# Shaping a minibinder for a bacterial PTS EIIB type-2 domain-containing protein

Target sequence: MKKLSIISVCGSGTVTSSMIANKVKDLLEDNGYSASTVEVNPAGVDALLSSGTYDIIVHTSPLLADYDLPTINSVGFLTGMGEEEFIEKLLSTAKEIAGE

Starting binder, 68 residues: SNSDDEELEEFRERLEEILDALAEEAKNGDAEATLDLARHILDHIKENGTPKQIEIAEELFDAFFAAQ

Predicted starting complex, target first:
Amino acid sequence: MKKLSIISVCGSGTVTSSMIANKVKDLLEDNGYSASTVEVNPAGVDALLSSGTYDIIVHTSPLLADYDLPTINSVGFLTGMGEEEFIEKLLSTAKEIAGE
Amino acid sequence: SNSDDEELEEFRERLEEILDALAEEAKNGDAEATLDLARHILDHIKENGTPKQIEIAEELFDAFFAAQ
Repeated sequence: MKKLSIISVCGSGTVTSSMIANKVKDLLEDNGYSASTVEVNPAGVDALLSSGTYDIIVHTSPLLADYDLPTINSVGFLTGMGEEEFIEKLLSTAKEIAGE
Repeated sequence: SNSDDEELEEFRERLEEILDALAEEAKNGDAEATLDLARHILDHIKENGTPKQIEIAEELFDAFFAAQ
């Protein structure tokens, strides 16, 4: 089972960021991946990237920098408007990382 | 097929759920960051939504902002 490490970026408290992180984790696990998520505000992204290895950033808040790993705007996954596009991009990105 | 009204009601319910979560986060955390996120979500809807979706979102988010 391929493992994926996800950073979920939200600028507000843990409830909305948990909604996205849980939905992303469930989606990836339903598609054959083992997924872990960590939730952080935009200011905390650099520290995470300095101290660990991550595969994908999903975000509902604007990011403070351009990062070298895939980043996917998840506002549409939260609202349901543009959800299919988000799902397609997330699964396509996961497939590329896993080498499939 | 079911009416557009049914799809718009589901969208309204989704936004109400999101706004309920944001209201709780504003009470328990950084209210300013929560309001900034709410504005960002509304902006995304206004850029990508149909006129009816935008009307619903403006109604719900305006009420949310007034209650803060």

The site had two parts. A target loop, G11 to G13, led into a helix beginning with T14, V15 and T16, offering backbone and hydroxyl groups for hydrogen bonding. Target V75, L78, T79 and M81 formed a largely nonpolar patch.

Binder E25 and T34 hydrogen-bonded to the first region, while R14, I18, H44 and I45 covered the second. Binder L37 and H40 also met target T60 to P62. Below, residues belong to the binder unless marked as the target's.

All structures and binding effects here were computed, and confirming them would take experiments. Each candidate was built from, and compared with, the best design so far, called the baseline.

## 1. R14->K/I18->V/Q53->D

In a word, the prediction for R14->K/I18->V/Q53->D was neutral. K14 no longer sat near the like charge of target K23, but lost arginine's hydrogen bond to the target L78 backbone. The smaller V18 let go of target T79, while D53 and F11 settled against target M81. Gains and losses may have cancelled, and the baseline stayed.

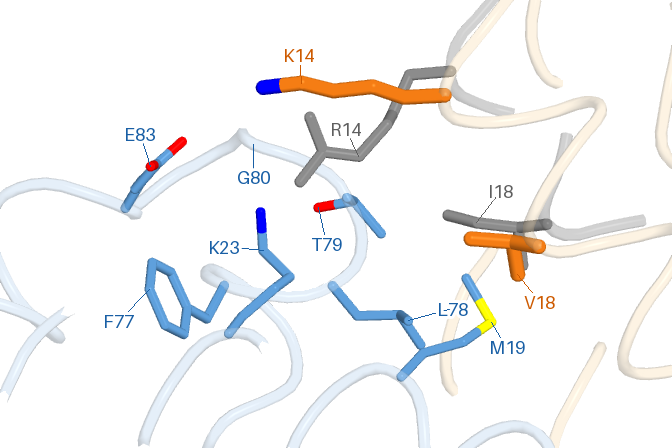
R14->K/I18->V near target K23, L78 and T79, with old side chains gray, new ones orange and target residues blue. Throughout, dashed lines are the polar contacts of just the one model drawn; the description keeps to bonds found in a majority of the models.

## 2. F11->W/A33->L/L37->V/N48->S

Against the baseline, F11->W/A33->L/L37->V/N48->S tied in predicted binding and was not kept. W11 and S48 met target M81, L33 reached target G11, and V37 shifted there from target S12 and T60. Hydrogen bonds from E25 to target T16 and T34 to target S12 were lost, perhaps offsetting the added packing.

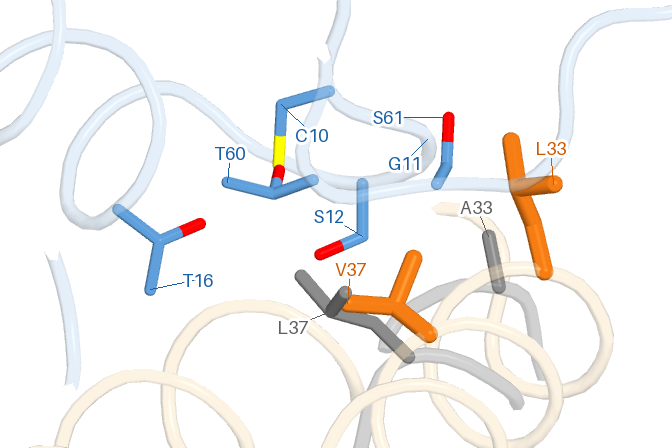
L37->V/A33->L beside target G11, S12 and T60.

## 3. E25->D/A33->G/H40->P/H44->N

The effect of E25->D/A33->G/H40->P/H44->N on modelled binding was neutral. D25 extended the backbone hydrogen bonding to target G13 and T14, and N44 bonded to target T79 and M81. However, P40 gave up histidine's bond to target T60, and R14 and T34 lost bonds too. Proline also tends to disrupt helices, so costs may have masked benefits. The baseline stayed.

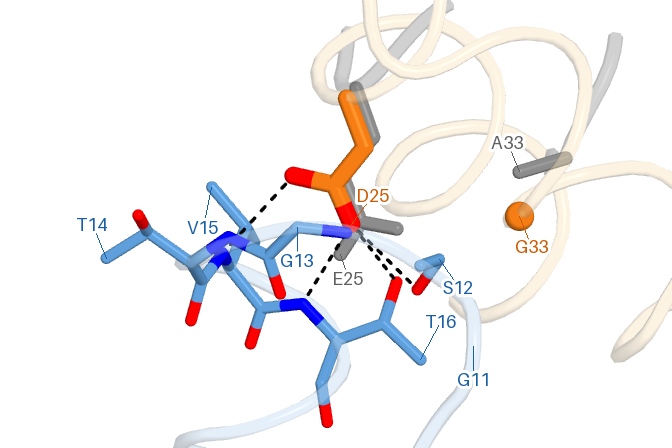
E25->D/A33->G beside target G11 through T16.

## 4. R14->Y/A33->H

For R14->Y/A33->H, the one-word prediction was worse. The candidate could not be placed reliably on the target and was dropped. Tyrosine may have failed to replace arginine's bond to the target L78 backbone, or histidine may have fitted poorly beside target G11 and S12, but neither idea could be checked.

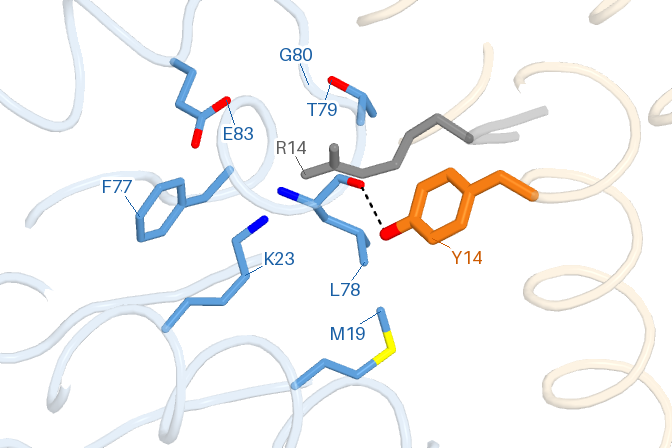
R14->Y near target K23, L78 and T79.

## 5. I18->V/A21->R/E25->M/L37->P

Between I18->V/A21->R/E25->M/L37->P and the baseline, predicted binding favored the baseline. No dependable arrangement of the complex emerged. Methionine could not be expected to reproduce glutamate's hydrogen bonds to target S12, V15 and T16, and proline risked distorting the binder's second helix. Either could have contributed.

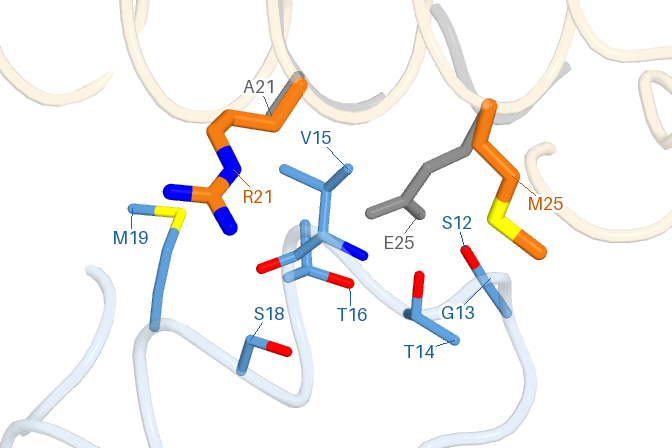
E25->M/A21->R near target S12, V15 and T16, with the candidate overlaid on the earlier design's pose.

## 6. R14->E/A33->L/I45->L

R14->E/A33->L/I45->L was detrimental to computed binding and was discarded. Previously, R14 had bonded to the target L78 backbone and I45 had rested on target T79 and M81. Glutamate cannot donate hydrogen bonds as arginine does, a plausible cost, but the candidate's placement was too uncertain to establish a cause.

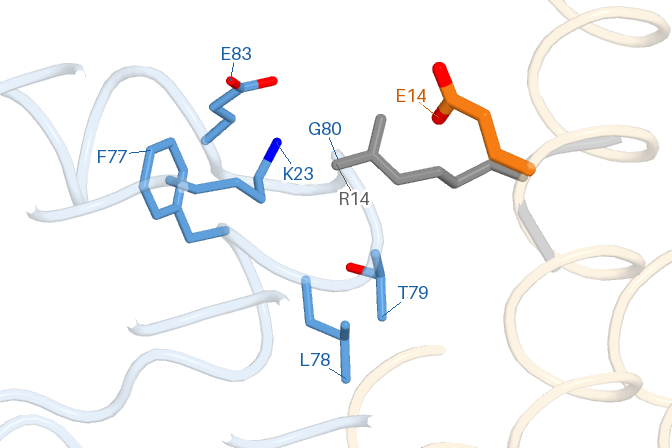
R14->E near target K23, L78 and E83.

## 7. F11->I/H44->N

Summed up in a word, F11->I/H44->N was predicted to be better. F11 had only grazed target T79, whereas I11 lay against target M81, joined by L15 and Q53. N44 kept histidine's contact with target V75, and L37 lost target T60. Closer packing around the flexible, nonpolar methionine may have helped, although neither substitution was tested alone. This became the baseline.

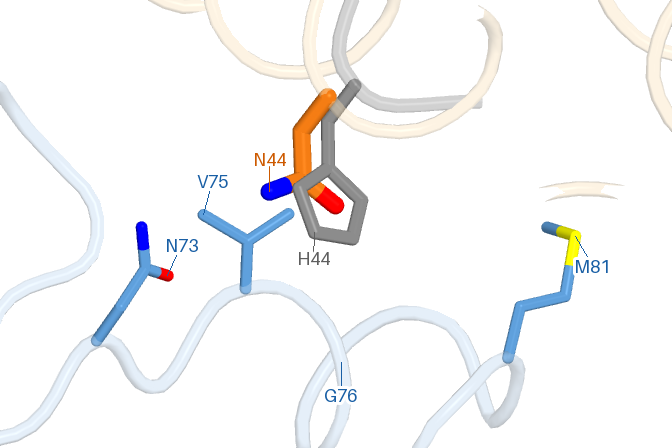
H44->N near target V75 and M81.

## 8. L22->F/N44->L/I45->V/Q53->V

Against L22->F/N44->L/I45->V/Q53->V, the baseline held a large advantage in predicted binding. N44 had contacted target V75, I45 and Q53 had met target M81, and L22 had skimmed target S12 and T16. Phenylalanine might have crowded that polar region, but without a trustworthy model of the complex the cause remained open.

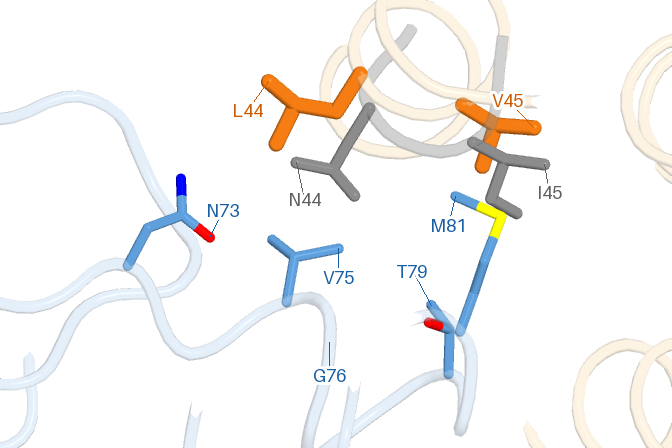
N44->L/I45->V near target V75, T79 and M81.

## 9. A21->L/E25->W

The effect of A21->L/E25->W on predicted binding was detrimental, so the baseline stayed. L21 added contact with target T16, and W25 leaned on target G11 and S12. However, glutamate's hydrogen bonds to target V15 and T16 vanished, as did the bond from T34 to target S12. Nonpolar bulk apparently made a poor replacement for polar bonding here.

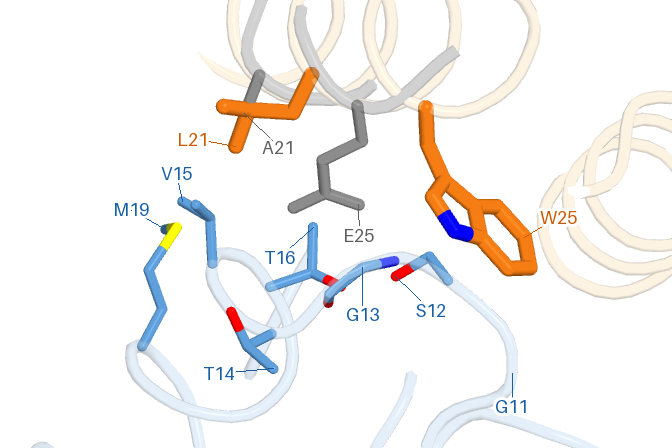
E25->W/A21->L beside target G11, S12, V15 and T16.

## 10. R14->K/L15->Y/E25->F/I45->V

In brief, R14->K/L15->Y/E25->F/I45->V was predicted to be far worse. It found no reliable position on the target and was dropped. Phenylalanine removed the carboxylate that had bonded to target V15 and T16, echoing candidates 5 and 9. The other substitutions all altered residues touching target T79 and may have shared the blame.

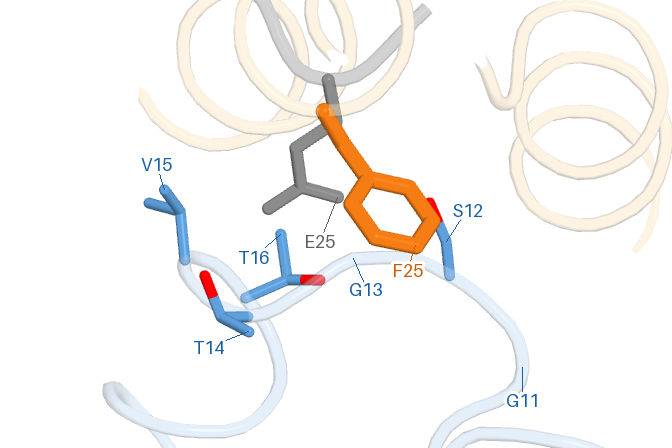
E25->F beside target G11 through T16, with the candidate overlaid on the earlier design's pose.

## 11. I11->H/I41->M/I45->V

I11->H/I41->M/I45->V drew level with the baseline in modelled binding and was not kept. H11 largely withdrew from target M81, M41 moved from target V75 to target L78 and T79, and V45 preserved isoleucine's contacts. I18 exchanged target T79 for target M19. Packing seemed to have been redistributed without net benefit.

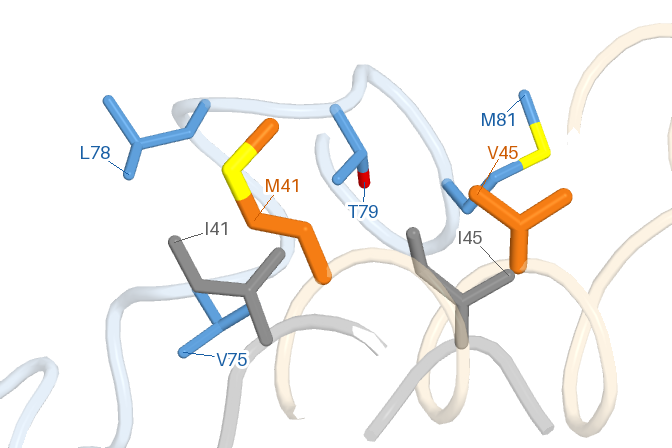
I41->M/I45->V near target V75, L78, T79 and M81.

## 12. E10->R/A21->S/E25->D/K46->R

The effect of E10->R/A21->S/E25->D/K46->R on predicted binding was strongly favorable, and all four entered the baseline. E25 had bonded to target V15 and T16. The shorter D25 engaged the target backbone from G13 through T16, plus the target S12 and T16 side chains. A carboxylate suits the start of a helix, where backbone NH groups lack their usual partners.

S21 kept alanine's contact with target V15 and added a hydrogen bond to target T16. Neither arginine touched the target steadily, making the polar network the likeliest explanation. Still, D25 had also appeared in neutral candidate 3, so the accompanying substitutions evidently mattered.

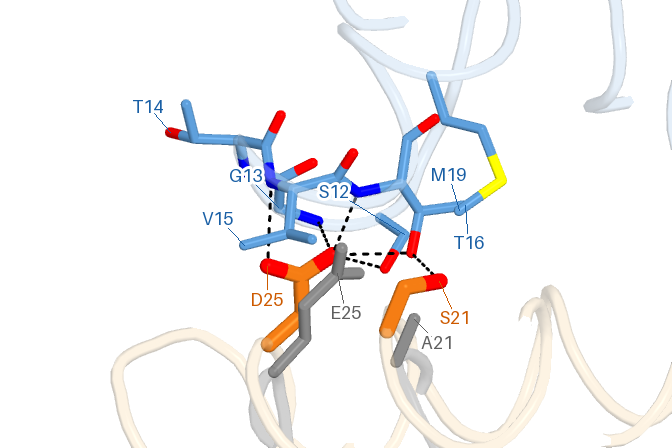
E25->D/A21->S beside target S12 through T16.

## 13. I11->F/I18->V/A33->G/I41->M

The short verdict on I11->F/I18->V/A33->G/I41->M was far worse predicted binding, and it was discarded. F11 lost target G80, V18 lost target T79, and M41 left target V75 for target L78 and T79. R14 released those same two residues, and L15 lost target M81. The last three substitutions had each appeared in ties, suggesting that combined disturbance of the nonpolar patch was responsible.

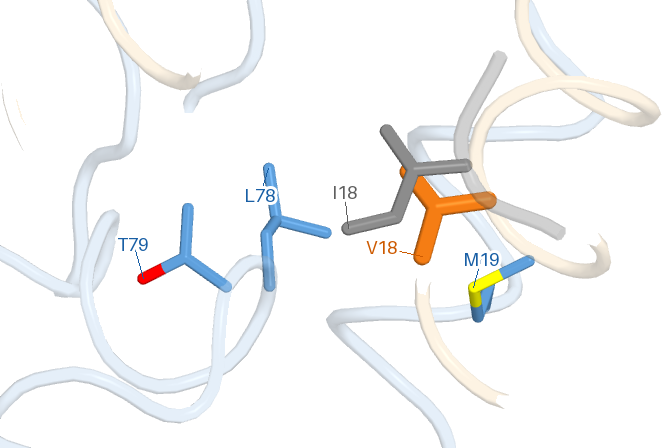
I18->V near target M19, L78 and T79.

## 14. A23->R/A33->G/N48->K

A23->R/A33->G/N48->K versus the baseline was a tie in computed binding, so nothing was carried forward. R23 made no lasting target contact, and position 33 remained marginal. K48 formed a new salt bridge with target E85, but such pairs often yield little when water competes for both charges.

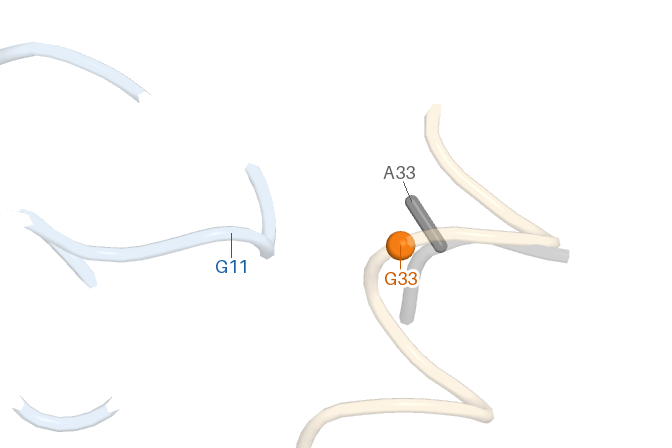
A33->G beside target G11.

## 15. D30->H/H40->L/I45->V

D30->H/H40->L/I45->V was strongly detrimental to predicted binding and was dropped. H30 newly pressed against target S12 and G13, while S21 and L22 lost their hold on target T16. L40 retained target P62 but lost histidine's bond to the target T60 backbone, and V45 lost target T79. The missing hydrogen bonds from positions 21 and 40 plausibly outweighed the added contact.

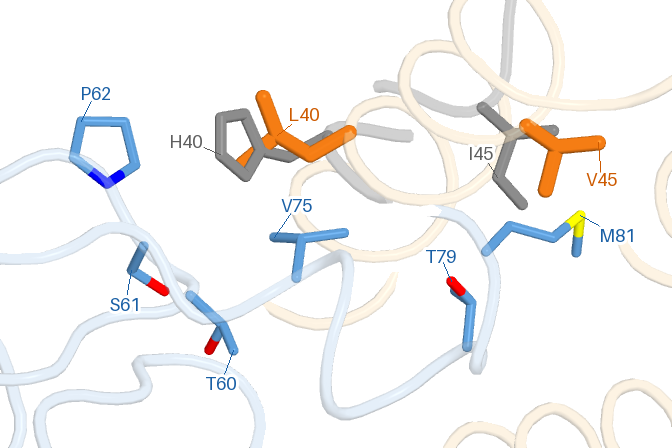
H40->L/I45->V near target T60, P62, T79 and M81.

## 16. A33->G/T34->A/I45->V

In a word, the prediction for A33->G/T34->A/I45->V was better, and it became the baseline. Local contacts did not explain this: G33 remained marginal, A34 lost threonine's bond to target S12, and V45 kept only target M81. Elsewhere, salt bridges formed from R10 to target E83 and from E17 to target K23, while R14 bonded to the target F77 backbone and no longer lay near target K23. Smaller side chains may have let the binder settle differently.

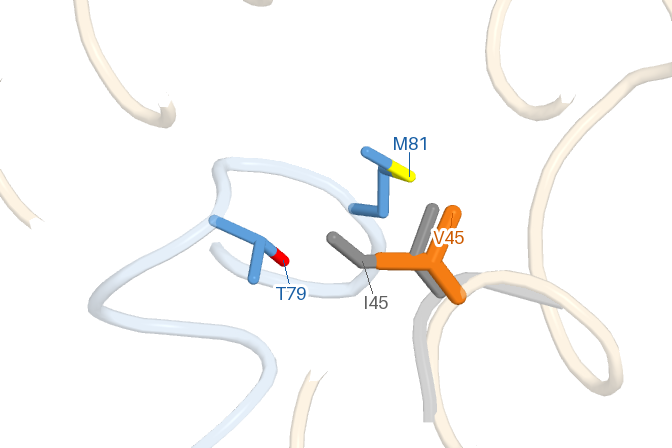
I45->V near target T79 and M81.

## What this target wanted

Candidate 16 was the best overall, with far better predicted binding than the start. It carried E10->R/F11->I/A21->S/E25->D/A33->G/T34->A/H44->N/I45->V/K46->R.

Final sequence: SNSDDEELERIRERLEEILDSLAEDAKNGDAEGALDLARHILDNVRENGTPKQIEIAEELFDAFFAAQ

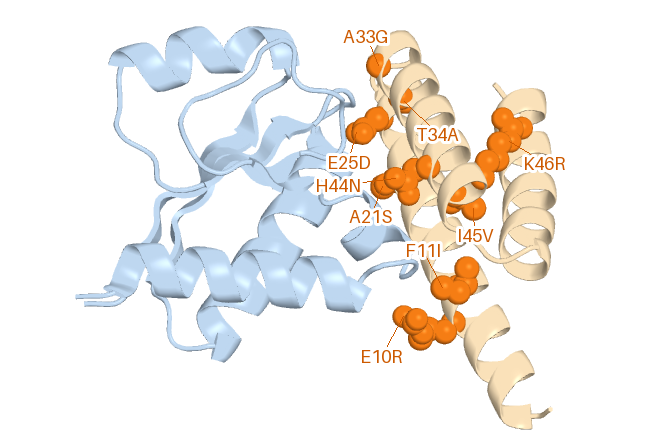
The final complex, with the target pale blue, the binder pale orange and side chains that differ from the start as orange spheres.

At target S12 to T16, the predictions favored compact polar side chains: aspartate at binder position 25, supported by serine at 21. Nearby, L37 supplied packing and H40 a hydrogen bond to the target T60 backbone.

Over the target's nonpolar patch, they favored aliphatic side chains, namely binder I11, L15, I18, I41 and V45, bordered by N44 and Q53. Valine at 45 appeared in winning, tied and losing candidates, so it seemed tolerated rather than essential. Charges were complementary in the final model, with R10 and R14 pairing with target E83, and E17 with target K23.

The predictions disfavored every candidate with a large nonpolar residue at 25, as well as combinations that stripped the backbone bond from R14 or H40 without enough compensation. Because substitutions always came in groups, these preferences were inferred from combinations, and an extra contact alone never assured better predicted binding.